# Minibinder substitutions against the ELMO domain of bovine ELMO domain-containing protein 1

The starting design is a 79-residue helical minibinder that lays its third helix across the ELMO domain of Bos taurus ELMO domain-containing protein 1, with its first helix alongside. All structures and effects on binding described here come from a structure prediction model, not from experiments.

Target sequence: QHEEMLLKLWKFLKPNTPLESRISKQWCEIGFQGDDPKTDFRGMGLLGLYNLQYFAERDAAAAQQVLSDSLHPKCSKFSKAEWEKKRMDKAIGYSFAIVGINITDLAYNLLVSGALKTHFYNIAPEAPTLSHFQQTFCYLMHEFHKFWIEEDPMDIMEFNRVREKFRKRIIKQL

Starting binder: MSRKEEMERTLRRMIRVSREKAEQVDNPEDKRELEEFADDLERFLEEVERGGSPSDEEIVEFVKFVLEFMALMERIRNR

The predicted pose of the binder on its target:
Amino acid sequence: QHEEMLLKLWKFLKPNTPLESRISKQWCEIGFQGDDPKTDFRGMGLLGLYNLQYFAERDAAAAQQVLSDSLHPKCSKFSKAEWEKKRMDKAIGYSFAIVGINITDLAYNLLVSGALKTHFYNIAPEAPTLSHFQQTFCYLMHEFHKFWIEEDPMDIMEFNRVREKFRKRIIKQL
Amino acid sequence: MSRKEEMERTLRRMIRVSREKAEQVDNPEDKRELEEFADDLERFLEEVERGGSPSDEEIVEFVKFVLEFMALMERIRNR
Repeated sequence: QHEEMLLKLWKFLKPNTPLESRISKQWCEIGFQGDDPKTDFRGMGLLGLYNLQYFAERDAAAAQQVLSDSLHPKCSKFSKAEWEKKRMDKAIGYSFAIVGINITDLAYNLLVSGALKTHFYNIAPEAPTLSHFQQTFCYLMHEFHKFWIEEDPMDIMEFNRVREKFRKRIIKQL
Repeated sequence: MSRKEEMERTLRRMIRVSREKAEQVDNPEDKRELEEFADDLERFLEEVERGGSPSDEEIVEFVKFVLEFMALMERIRNR
């Protein structure tokens, strides 16, 4: 079940690049940290995968754009050669899949804490469903991407700081 | 706090609130709906307590229960 969803996620994000095998270094191209994405879903397993697939399936062009931008940050501090080196070392951009898992955790915590109550009453006044939760994920994913670009951090090591700043902004807007 | 502990605490809170609300409402259909929902939550809580770390499927089911709780509370508040 998870395997089928992972293969669909790859197809939506990389439609022109066949996946060589289920265990492959290619998974790093969409932000997983190793050659087996199952090890990256700690803490938000299937829910994170559902959300990532929902995003990639429902709006593949936007997901592909977010993926592309995550690999090529807009930092003007570096020459082209410096950018290529840092990108190869994965020091500057963010990891698309790992961010998706973190945004799933944020959406989950907002739901459980009650912070999404007014939001869901506005968009699903009769019966919020899993799909509405997944739509909230997509919104947060887009907003985080914009926020990351605005913050223009030096490298991925600033991820925790940027995420916490983003979390506070979102809570304030709710 | 672990994911399991968080889920158990939230389930217990939703059960308590649902049972308390059932005692407060006069409409017998609302009372029945609240008590049946609380019964469902108790069965799910027992499954969560019986296992170790929550399975991926249990986390998804938990999210669905939280959404149902929100919908139920809003429907009854509007009556």

Binder Val60 sits against target Leu46, Leu47 and Tyr50. Further along helix 3, binder Phe62, Val63, Val66, Leu67 and Met70 cover a largely hydrophobic surface around target Tyr108, Leu111 and Phe120. From helix 1, binder Arg3 forms a salt bridge with target Asp105.

Each variant is compared with the parent sequence, meaning the best design up to that point.

## Arg3Thr, Val60Gln and Ala71His

Binder Arg3 contacts target Gly43, Asp105 and Tyr108, Val60 occupies the target's Leu46 patch, and Ala71 rests on target Pro128. The variant greatly underperforms in silico and is dropped.

No reliable pose emerges. Removing a salt bridge and putting an amide against leucines are both plausible costs, though neither can be separated from the effect of the histidine.

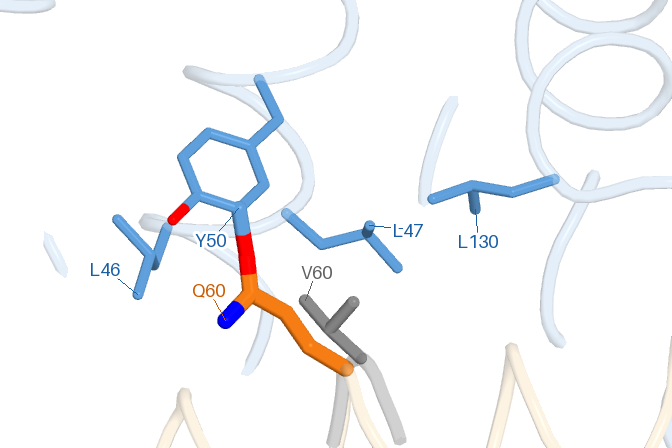
Val60Gln beside target Leu46, Leu47, Tyr50 and Leu130, with the old side chain gray, the new one orange and target residues blue. Here and below, any dashes link polar atoms that lie close in one sampled model; the text follows the consensus of the predictions, so the two can differ.

## Asp56Pro, Ala71Gly and Ile76Val

Binder Asp56 hydrogen-bonds to target His2 and touches target Gly45 and Leu46. Ala71 meets target Pro128, while Ile76 has no lasting contact. These substitutions are expected to enhance affinity greatly, and the variant becomes the parent sequence.

Pro56 lies against target Arg42 and Leu46, Gly71 skims the target's 125–128 loop, and Val76 stays off the interface. Binder Ile59 gains target Gly43 and Met44, although binder Arg3 and Glu6 lose hydrogen bonds. Proline suits the beginning of a helix and, together with the smaller residue at 71, may let helix 3 seat more closely.

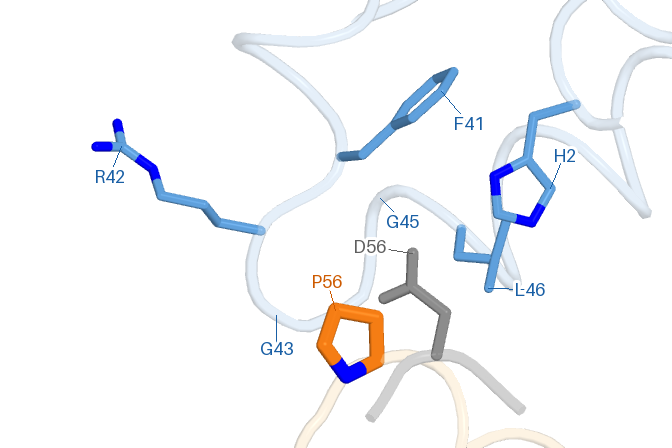
Asp56Pro with target His2, Arg42, Gly45 and Leu46.

## Glu6Arg, Val63Trp and Leu67Trp

Binder Glu6 touches target Val112, Val63 meets target Tyr108 and Phe133, and Leu67 nestles among target Leu111, Phe120, Pro128 and Thr129. A large reduction in affinity is expected, so the parent sequence stays.

The binder can no longer be placed with confidence. Two indole rings probably exceed the room at the center of the interface.

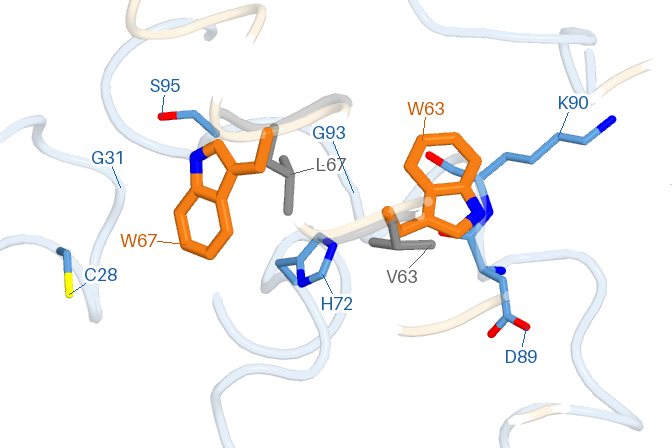
Leu67Trp and Val63Trp, with the parent binder overlaid on the variant's pose, near target Cys28, His72, Asp89 and Lys90.

## Phe62Val, Gly71Ala and Glu74Asn

Binder Phe62 spans target Tyr108 and Val112, Gly71 grazes the target loop, and Glu74 lies on target Tyr121 and Pro125. This combination underperforms in silico and is not kept.

Val62 retains only target Tyr108, and Asn74 only target Tyr121, while Ala71 reaches target Pro128. Binder Ile59 also loses target Gly43 and Met44. The shorter side chains at 62 and 74 likely cover too little surface.

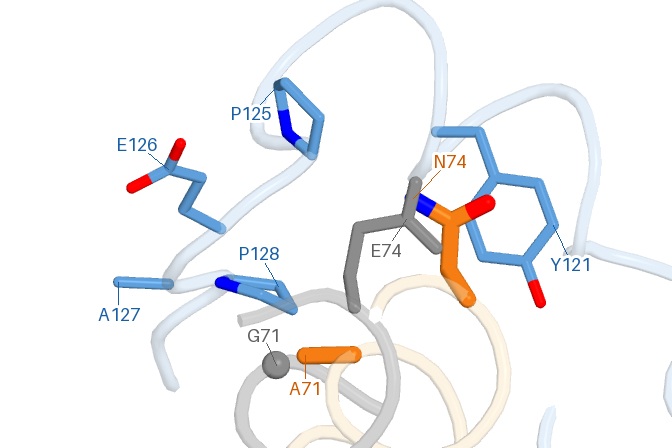
Glu74Asn and Gly71Ala beside target Tyr121 and the loop from Pro125 to Pro128.

## Thr10Gln, Val60Ile and Glu74Gln

Binder Thr10 only brushes target Val112, Val60 sits in the target's Leu46 patch, and Glu74 meets target Tyr121 and Pro125. The variant slightly outperforms the parent sequence in silico and replaces it.

Gln10 makes fuller contact with target Val112, Ile60 keeps valine's partners, and Gln74 stays on target Tyr121. The small gain may reflect better filling, or the removal of a charge beside an aromatic ring.

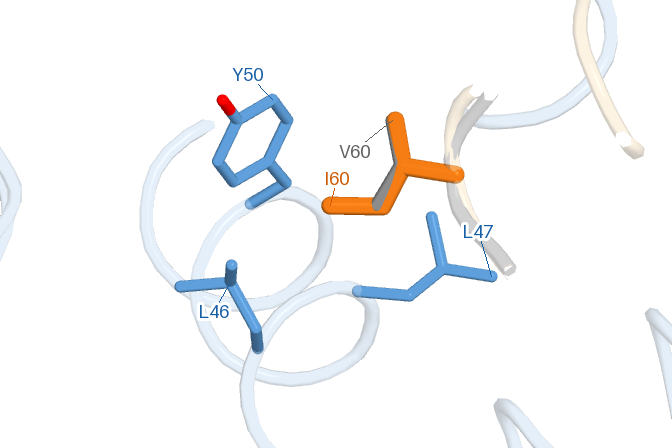
Val60Ile with target Leu46, Leu47 and Tyr50.

## Ile59Glu, Gln74Ala and Arg77Glu

Binder Ile59 lies against target Gly43, Met44 and Tyr108. Gln74 rests on target Tyr121, which Arg77 just reaches. The changes are expected to reduce affinity sharply and are discarded.

Glu59 makes only glancing contact with target Met44, Gly45 and Leu46. Ala74 still touches target Tyr121, Glu77 has no steady partner, and binder Arg3 loses its salt bridge. A likely cause is the carboxylate at 59, which would be costly to bury where isoleucine fits.

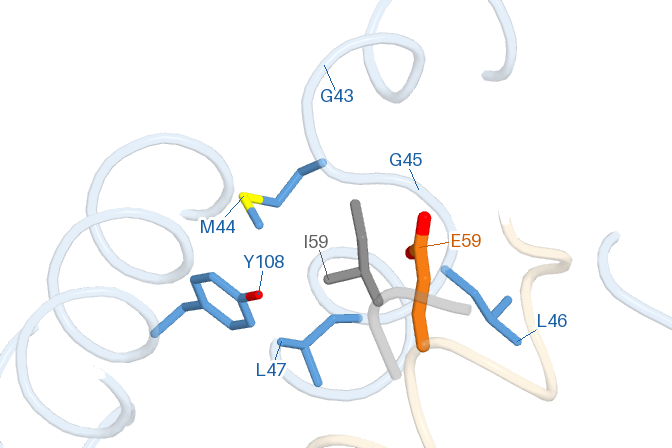
Ile59Glu among target Gly43, Met44, Gly45, Leu46 and Tyr108.

## Val66Phe, Leu67Val and Gly71Met

Binder Val66 touches target Leu111, Leu67 fills the site by target Phe120, and Gly71 skirts the target loop. In silico the variant underperforms slightly, leaving the parent sequence in place.

Phe66 adds target Val112, Val67 trades target Pro128 for His132, and Met71 also meets target His132. Binder Gln10, Pro56 and Ile59 each lose a partner, suggesting that the redistributed bulk shifts the binder at a small net cost.

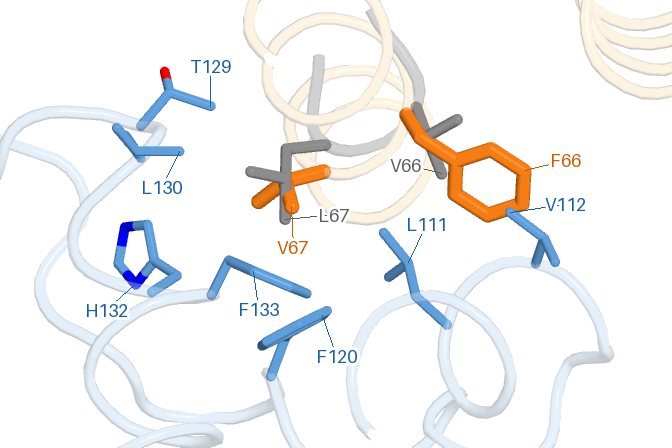
Leu67Val and Val66Phe with target Leu111, Val112, Phe120, Thr129 and His132.

## Pro56Gln, Ile60Val and Gln74Leu

Binder Pro56 contacts target Arg42 and Leu46, Ile60 covers target Leu46, Leu47 and Tyr50, and Gln74 meets target Tyr121. This set is expected to reduce affinity and is not carried forward.

Gln56 touches target Gly45 and hydrogen-bonds to the backbone of target Leu46. Val60 loses target Tyr50, while Leu74 adds target Pro125. Binder Ile59 gives up target Gly43 and Met44, contacts that first appeared alongside Pro56, so proline may help position this end of the helix.

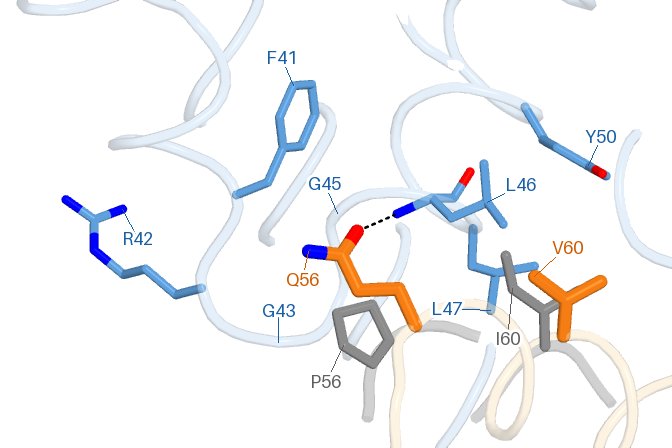
Pro56Gln and Ile60Val near target Arg42, Gly45, Leu46, Leu47 and Tyr50.

## Ile60Phe, Leu67Phe and Met70Ile

Binder Ile60 and Leu67 occupy the target's Leu46 and Leu111 patches, and Met70 reaches target Lys117 and Phe120. The variant underperforms in silico, and the parent sequence stands.

Both phenylalanines add target Leu130, and Phe67 takes over target Phe133 from binder Val63. Ile70 touches target Pro128 in place of methionine's partners. The rings may displace existing packing, and a branched isoleucine may lack methionine's reach.

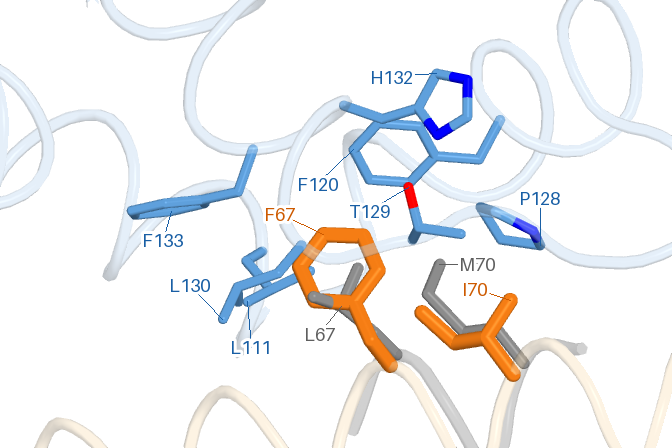
Leu67Phe and Met70Ile with target Leu111, Phe120, Pro128, Leu130 and Phe133.

## Gln10Thr, Ile60Val and Gly71Ala

Binder Gln10 rests on target Val112, Ile60 fills the target's Leu46 patch, and Gly71 lightly touches the target loop. Predicted affinity is essentially unchanged, and the parent sequence is retained.

Thr10 loosens its contact, Val60 keeps the same partners, and Ala71 settles on target Ala127 and Pro128. Binder Glu6 regains its hydrogen bond to target Tyr108, so small gains and losses may cancel. Tolerance of alanine here suggests that Gly71 alone does not explain the earlier large gain.

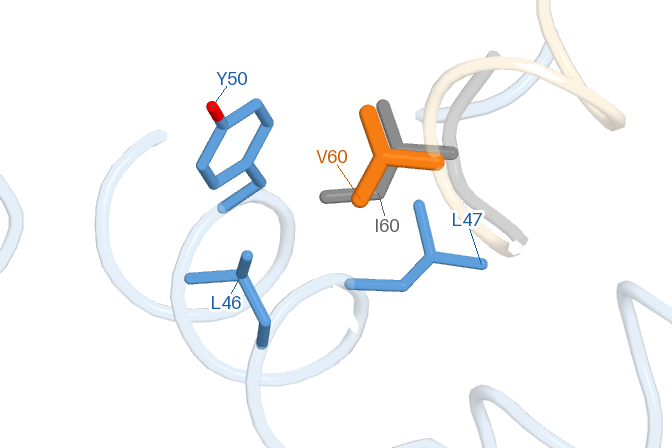
Ile60Val against target Leu46, Leu47 and Tyr50.

## Arg3Lys, Glu6Val and Leu72Ile

Binder Arg3 pairs with target Asp105 and touches target Met44, Glu6 meets target Val112, and Leu72 has no stable contact. A slight enhancement of affinity is expected, making this the parent sequence.

Lys3 preserves both interactions, Val6 only grazes target Val112, and Ile72 remains off the interface. At the far end, binder Gln74 and Asn78 gain hydrogen bonds to the target's Pro125 backbone and Tyr121, respectively. The substituted residues' own contacts do not explain the gain.

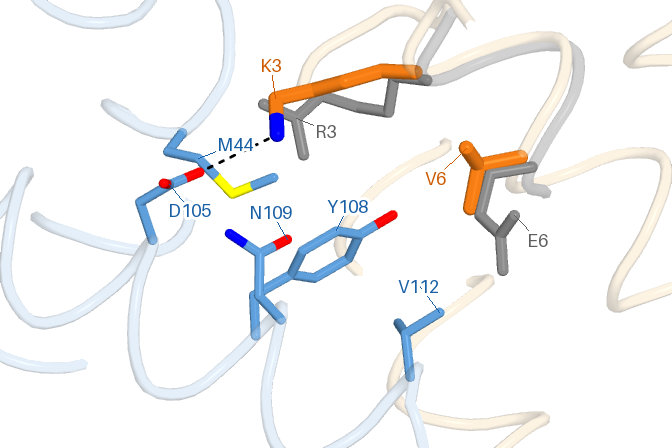
Arg3Lys and Glu6Val with target Met44, Asp105, Tyr108 and Val112.

## Gln10Tyr, Gly71Val and Arg77Leu

Binder Gln10 contacts target Val112, Gly71 skims target Glu126 to Pro128, and Arg77 brushes target Tyr121. The variant underperforms by a wide margin in silico and is set aside.

Tyr10 keeps target Val112, Val71 presses on target Ala127 and Pro128, and Leu77 has no lasting contact. Binder Gln74 and Asn78 lose hydrogen bonds to target Ala124 and Tyr121, respectively. Valine's branching may push the loop away. Size alone seems insufficient, since the Met71 variant suffers only slightly.

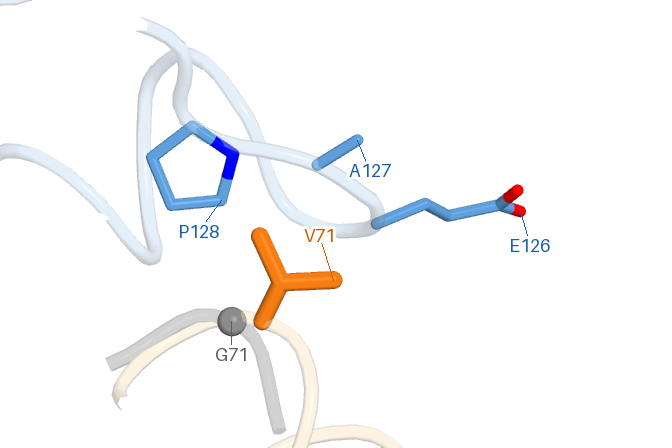
Gly71Val beside target Glu126, Ala127 and Pro128.

## Lys3Asn, Leu67Tyr and Asn78Phe

Binder Lys3 pairs with target Asp105, Leu67 sits among target Leu111, Phe120, Pro128 and Leu130, and Asn78 hydrogen-bonds to target Tyr121. These substitutions are expected to reduce affinity greatly, and none is kept.

The pose is too uncertain to assign contacts. Losing the salt bridge and forcing a large, hydroxyl-bearing ring into a nonpolar site are both plausible causes.

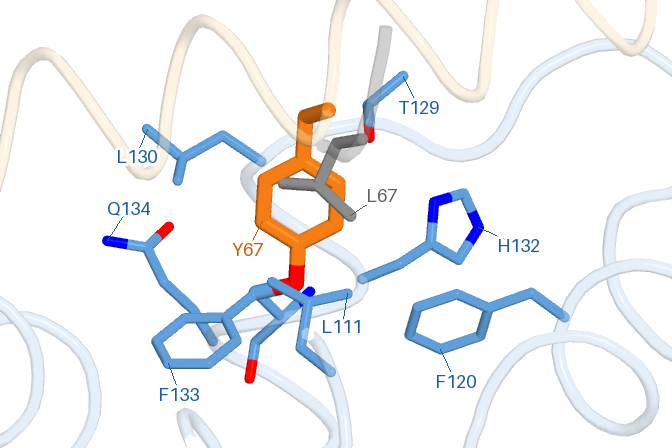
Leu67Tyr with target Leu111, Phe120, Leu130 and Phe133.

## Met70Tyr, Gln74Lys and Asn78Lys

Binder Met70 covers target Leu111, Lys117 and Phe120. Gln74 hydrogen-bonds to the target backbone at Tyr121, Ala124 and Pro125, and Asn78 bonds to target Tyr121. In silico the variant roughly matches the parent sequence, which is kept.

Tyr70 retains methionine's partners, adding target Pro128 and a hydrogen bond to the target's Leu111 backbone. Lys74 loses target Pro125, Lys78 disengages, and binder Arg77 approaches the like-charged target Lys117. These effects probably offset one another.

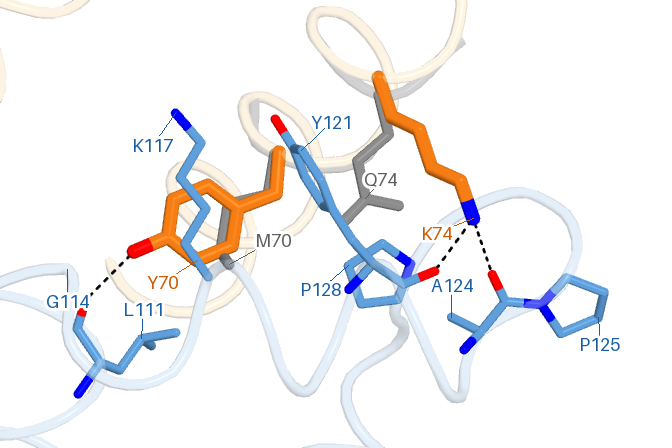
Gln74Lys and Met70Tyr near target Leu111, Lys117, Tyr121, Ala124 and Pro128.

## The final design

The best design is the Arg3Lys, Glu6Val and Leu72Ile variant, which also inherits Thr10Gln, Asp56Pro, Val60Ile, Ala71Gly, Glu74Gln and Ile76Val. It far outperforms the starting design in silico, and its interface is predicted with confidence.

Final binder: MSKKEVMERQLRRMIRVSREKAEQVDNPEDKRELEEFADDLERFLEEVERGGSPSPEEIIEFVKFVLEFMGIMQRVRNR

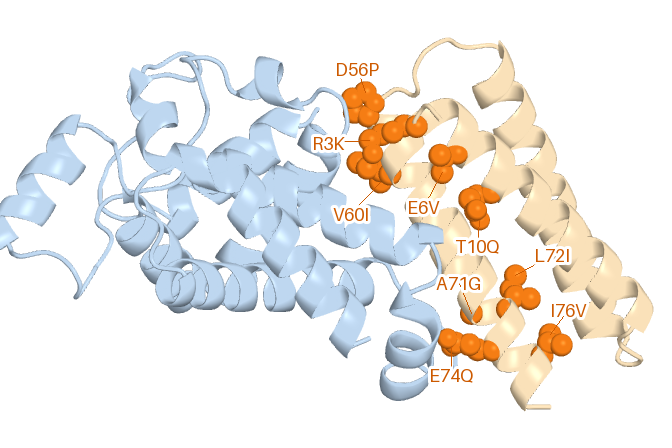
The whole final complex, with the target pale blue, the binder pale orange and side chains that differ from the start as orange spheres.

## What the target wants from a binder

The predictions favor a helix with a stripe of medium-sized hydrophobic side chains, although single-position preferences are inferred from grouped substitutions. At one end, binder Pro56, Ile59 and isoleucine or valine at 60 suit the surface around target Met44 and Leu46. In the middle, binder Phe62, Val63, Val66 and Leu67 cover target Tyr108, Leu111 and Phe120, helped by a long side chain at 70, such as methionine or tyrosine.

Polar contacts are favored at the edges: lysine or arginine at binder position 3 for target Asp105, and a long hydrogen-bond donor at 74 for the backbone around target Ala124. Glycine or alanine at 71 leaves room for the target loop.

The predictions argue against glutamate at binder position 59, glutamine at 60, valine at 71, large aromatic rings at 63 and 67, and loss of the positive charge at 3.